Engineer: The target is a Tim44-like domain-containing protein from Actinoplanes: MLVSLYDDATEIKRTDPNIVLVEFLGAYLTDRDDQEAELYSCKAGVEFSQLREFRDEVKRVEVNYSVGIVVAWKNLSIQVLGNRATARVDIVRTISGGGEETFDPWKFEMSDEDGWRVCSADPA

The starting nanobody, numbered sequentially, is: QLQLVESGGGLVQAGGSMRLSCAASRNIIGYNIGWHRQAPGKQRELVAKIWVGGAYYADSVKGRFTISRDNTKNTVYLQMNSLKVEDTAVYYCAALNDPNEVLYWGQGTQVTVSS

Predicted complex (target, then binder):
């Protein structure tokens, strides 16, 4: 499979932690693309086990009930202290074509490792 | 990184219609995408936004403008009907942090409504 790796051909700008987090969410939750999400992740010590379980649960519901689930986010807020940041965001699930939404508050830890990166994600 | 490219602007007579397009470099279904405009001498203002939960319209365009998206083309549209001279502005596509912070701007497309 040919994979487009932007880091190798195009500089990824990691100066704004809001943008980095949104790019991570798009890659991890919308595209469900671990390789793309890694471009925005900390170089070592990442902890995404609870977010992975959330994504796996979405997949299980889709299969078990033959539905599509759209994952979106809102209310992103980041507090920066030095080379660390804590982000809070509501992750939203909705069934395609349905009106019901489920809101899940999450907390992300970020580090400035020659640019901002996402290190961990936990339910808030 | 997400890139947003606007197209579809130009000259139109008052009462006419025009559709703007915002092409994204990736799947944007989880994003909150908005159209803003900046008239000469005025501050940039939100016109409409679309999110998985629905759409929002500024009072000045409600009933005349419709925001929509085609996820298969990674494109958001702004259909503008019953155009008025006061709709003249540069229109910008933007990815938003809800409620109203802009994370990315497009380059803008000029819309000119002549009387």

Analyst: All structures and binding effects here are predicted, not measured.

Engineer: Binder G30, in CDR1, grazes target V71, A72 and W73. Is complex formation favoured or disfavoured by G30L?

Analyst: Strongly disfavoured, in the prediction. No reliable pose emerges, perhaps because leucine has too little room against the target's strand.

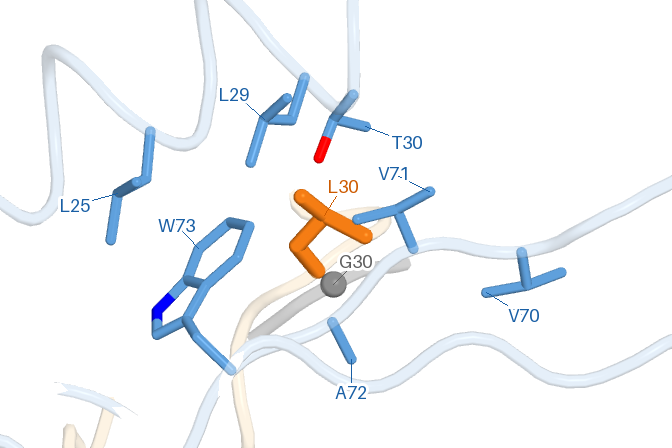
G30L is overlaid on the earlier pose, with the old residue gray, the new one orange and target residues, including V71, A72 and W73, blue. These views use one predicted model apiece and draw its polar contacts as dashes; the text counts only contacts that most of the models share.

Engineer: Consider V52L in CDR2, where valine rests against target V70 and A72. Does it raise, lower or preserve binding?

Analyst: It raises predicted binding and becomes the baseline. Leucine keeps only the A72 contact, but binder W51 now also meets target W73. The longer side chain may seat the loop better.

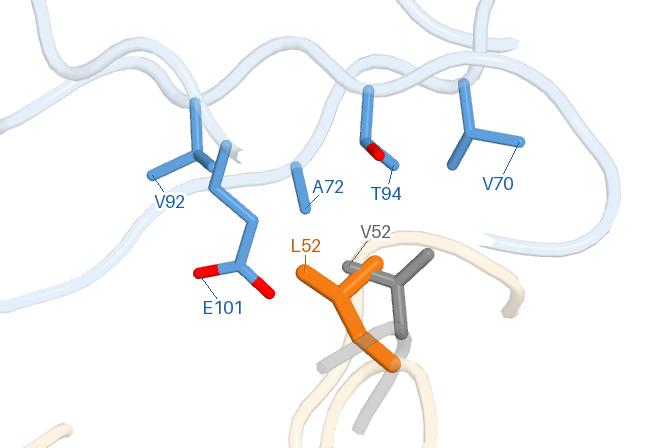
V52L is shown with target V70, A72 and V92.

Engineer: Binder R26, in CDR1, forms salt bridges with target E23, D31 and E36 and touches target G26. Is R26Y a poorer binder than the baseline?

Analyst: Yes, it is predicted to be far poorer, with no dependable pose. A rigid, neutral ring probably suits this acidic patch badly.

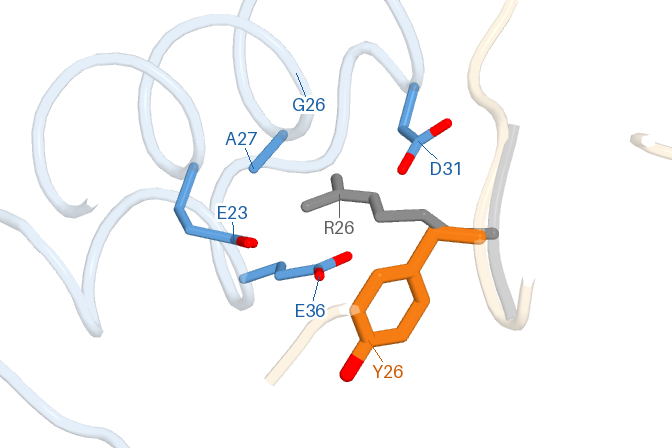
R26Y is overlaid on the earlier pose near target E23, D31 and E36.

Engineer: Is complex formation favoured or disfavoured when R26Q replaces that same salt-bridging arginine?

Analyst: Heavily disfavoured, as modelled, and again the pose is uncertain. In this sequence, glutamine apparently cannot make up for the salt bridges.

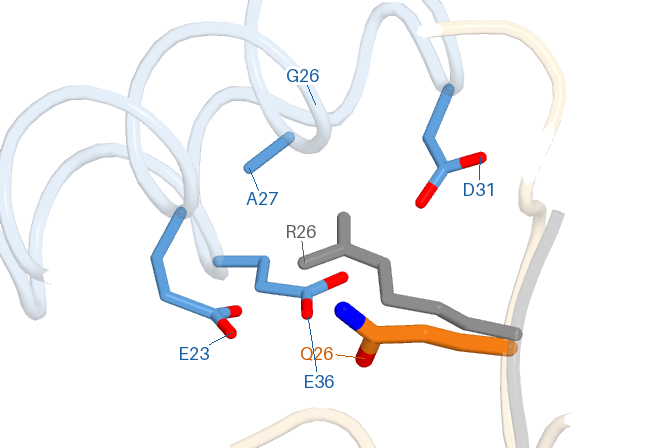
R26Q is overlaid on the earlier pose beside target E23, D31 and E36.

Engineer: Consider R26Q/G53D/A55T, which replaces that arginine along with two CDR2 residues lacking steady target contacts. What happens to binding?

Analyst: Predicted binding rises, and all three changes enter the baseline. Q26 hydrogen-bonds to target E23. Binder N27 trades target T30 for a hydrogen bond to D31, while binder I29 picks up T30 and binder Q1 reaches target Y40. Since R26Q alone fares badly, one or both CDR2 changes must matter, but neither makes a steady contact that explains how.

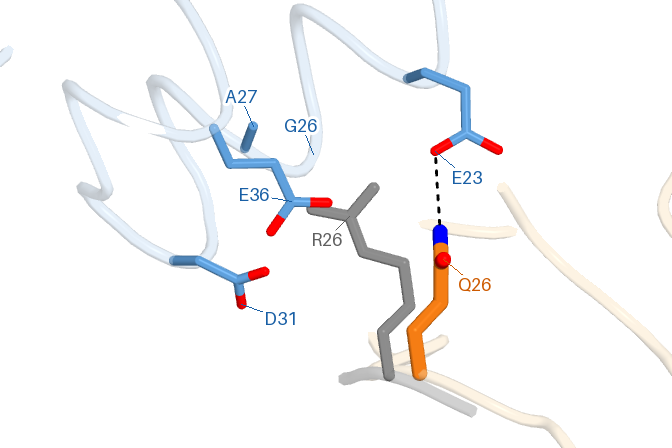
R26Q is shown with target E23, D31 and E36.

Engineer: Q26R puts arginine back in place of the glutamine bonded to target E23. Is that variant a poorer binder?

Analyst: Yes, it is computed to be poorer. The salt bridges return, but binder N27 loses its bond to target D31, and binder Q1 leaves target I12 and Y40. In this background, arginine may cost more by competing with N27 for D31 than it contributes.

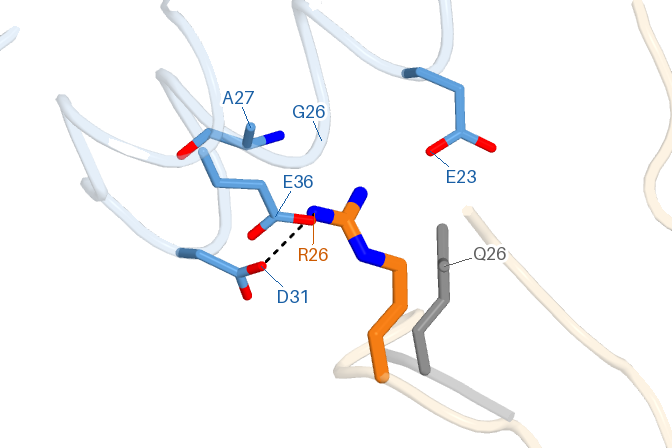
Q26R is shown beside target E23, D31 and E36.

Engineer: Binder G54, in CDR2, has no lasting target contact. Does G54E favour or disfavour the complex?

Analyst: It favours the modelled complex and joins the baseline. The glutamate lies near target E101, a like charge that would ordinarily repel it, so the contacts do not explain the gain.

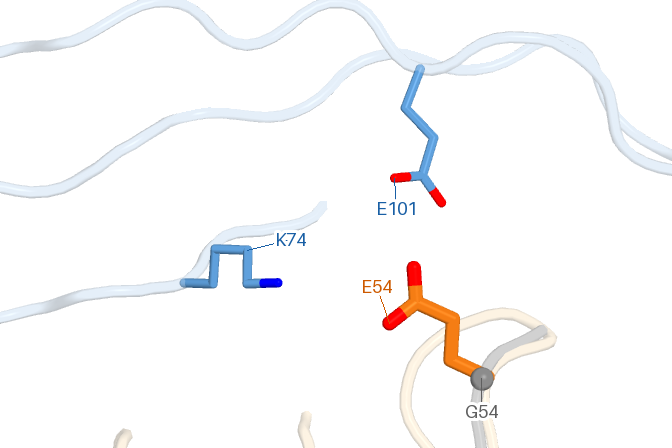
G54E is shown with target K74 and E101.

Engineer: Consider G30V, at the glycine that skims target V71, A72 and W73. Does it raise, lower or preserve binding?

Analyst: It sharply lowers predicted binding. Valine presses against target T30, A72 and W73, but binder Q1, N27 and I29 lose target Y40, D31 and T30, respectively. Together with the leucine result, this suggests the loop needs glycine's small size or backbone freedom.

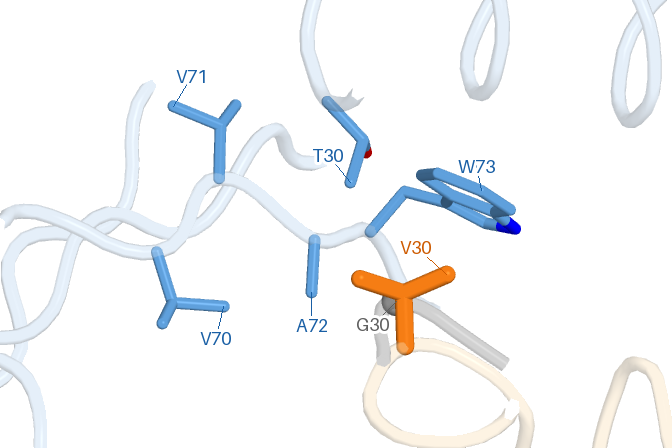
G30V is shown with target T30, A72 and W73.

Engineer: Binder L52 sits against target A72. Is L52Y a poorer binder than the baseline?

Analyst: Yes, much poorer by prediction. Tyrosine contacts target V70 and T94 instead, and its ring may be too bulky to settle where leucine does.

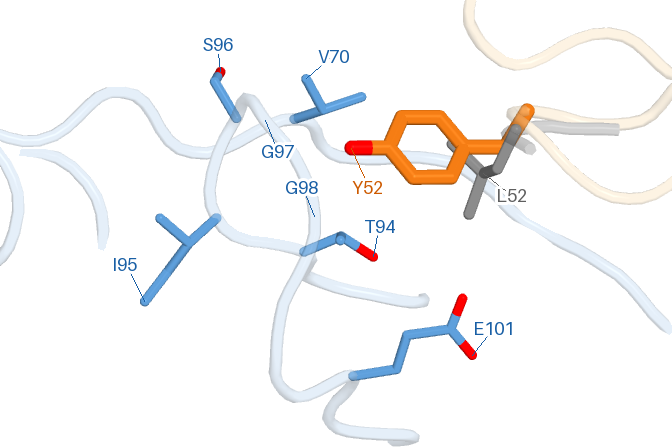
L52Y is shown near target V70, T94 and E101.

Engineer: Binder W51, in CDR2, lies across target A72, W73, K74 and V92 and hydrogen-bonds to the W73 backbone. Is complex formation favoured or disfavoured by W51N?

Analyst: Strongly disfavoured, as computed. Asparagine only brushes target W73 and K74. It is probably too small to supply both the broad packing surface and the hydrogen bond.

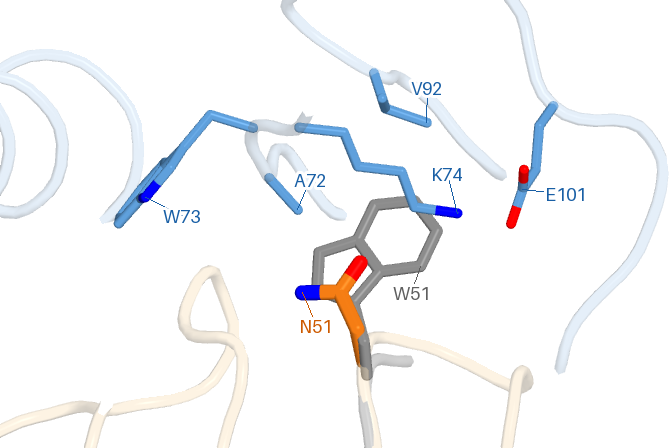
W51N is shown with target A72, W73, K74 and V92.

Engineer: Consider Q26R/E54S/L103Y. Binder Q26 bonds to target E23, E54 lies near target E101, and L103, in CDR3, rests on target I19 and V22. Does this step raise, lower or preserve binding?

Analyst: It greatly lowers expected binding. Arginine regains its salt bridges, serine makes no steady contact, and tyrosine covers target N18, I19 and V22. Binder N27 loses its bond to target D31, and binder Q1 its packing against target K13 and Y40. That partly echoes Q26R alone, but the drop cannot be assigned to one change.

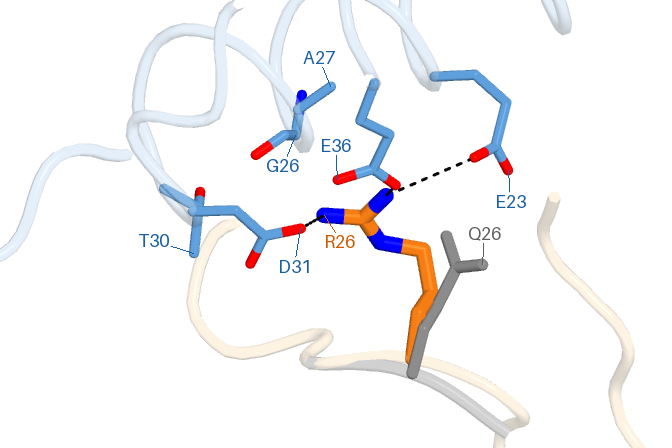
Q26R is shown near target E23, T30, D31 and E36.

Engineer: L103T replaces only the leucine on target I19 and V22. Is it a poorer binder?

Analyst: Yes, far poorer in the prediction. Threonine scarcely reaches target N18 and I19. This hydrophobic helix surface likely needs a longer, less polar side chain.

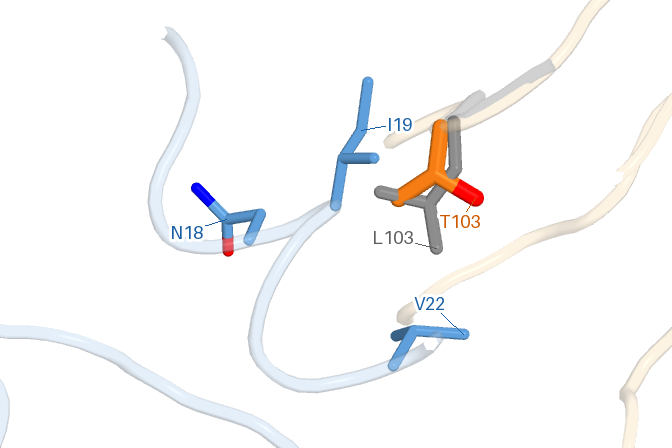
L103T is shown with target N18, I19 and V22.

Engineer: Returning to the binder's leucine against target A72, is the complex favoured or disfavoured by L52K?

Analyst: Disfavoured, as modelled, although lysine touches target V70 and A72, hydrogen-bonds to T94 and forms a salt bridge with E101. Those bonds may not repay the cost of stripping water from its charge. With valine and tyrosine also trailing leucine, both size and nonpolar character seem to count.

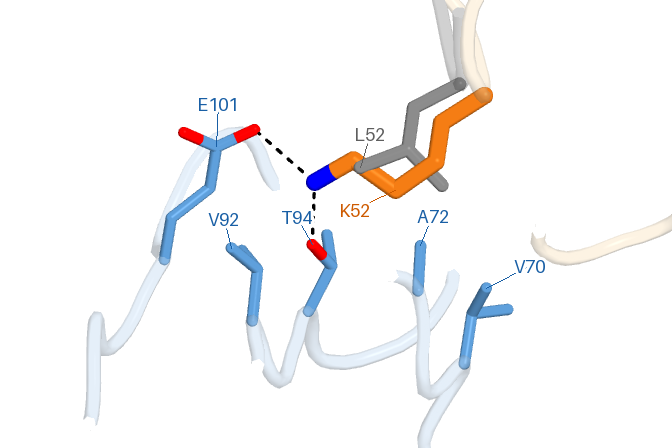
L52K is shown with target V70, A72, T94 and E101.

Engineer: Consider L52V/E54G/D98F. Binder L52 touches target A72, E54 is near target E101, and D98, in CDR3, lies against target N75 and hydrogen-bonds to its backbone. How does binding respond?

Analyst: Predicted binding falls steeply, leaving no trustworthy pose. Undoing two earlier gains and replacing a polar contact residue could all contribute, and this step does not separate them.

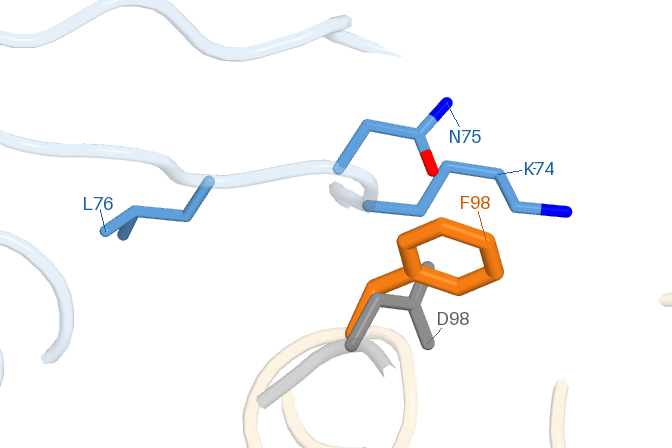
D98F is overlaid on the earlier pose near target K74, N75 and L76.

Engineer: Binder N27, in CDR1, hydrogen-bonds to target D31. Is N27Y a poorer binder than the baseline?

Analyst: Yes, it is expected to be much poorer. Tyrosine gives up that bond and leans on target T30, which binder I29 no longer touches. The ring may be displacing its neighbour.

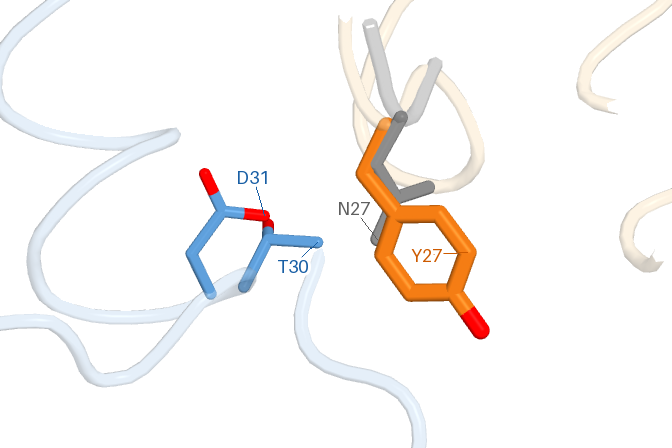
N27Y is shown with target T30 and D31.

Engineer: D98G removes the binder side chain bonded to the backbone of target N75. Is complex formation favoured or disfavoured?

Analyst: Strongly disfavoured, by prediction. Glycine makes no steady contact, binder Q1 loses target Y40, and binder N27 gains target T30. Losing the N75 contact probably matters, and glycine may also loosen CDR3.

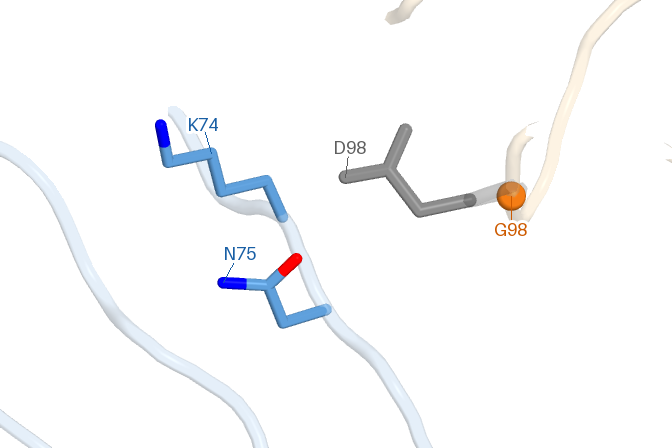
D98G is shown with target K74 and N75.

Engineer: Which design ranks highest overall?

Analyst: The one carrying R26Q/V52L/G53D/G54E/A55T. It is predicted to bind far better than the start, with a confidently modelled interface: QLQLVESGGGLVQAGGSMRLSCAASQNIIGYNIGWHRQAPGKQRELVAKIWLDETYYADSVKGRFTISRDNTKNTVYLQMNSLKVEDTAVYYCAALNDPNEVLYWGQGTQVTVSS

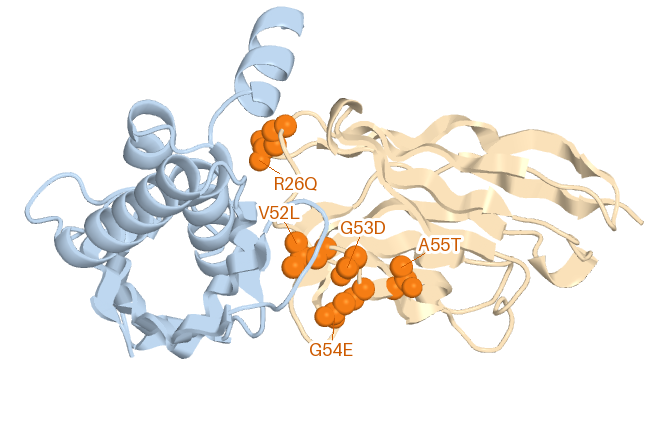
The final complex shows the target in pale blue and the binder in pale orange, with side chains that differ from the start as orange spheres.

Engineer: What does this target want from a binder?

Analyst: Along the target's strand from V70 to K74, the predictions favour glycine at binder position 30, tryptophan's broad ring at 51 and an aliphatic leucine at 52. Against the helix bearing target I19 and V22, they favour leucine at 103. Binder Q1, L2, I29, Y31, N97 and Y104 also make contact, but their preferences are untested.

Around that packing, the predictions favour specific hydrogen bonds: binder Q26 to target E23, N27 to target D31, and D98 to the backbone of target N75. Glutamine outranks arginine at 26 only with G53D/A55T present, and glutamate is favoured at 54 for no evident contact reason.

They argue against added bulk at 30, tyrosine at 26, 27 or 52, lysine at 52, and shrinking 51, 98 or 103. Extra salt bridges alone do not ensure better predicted binding to this target.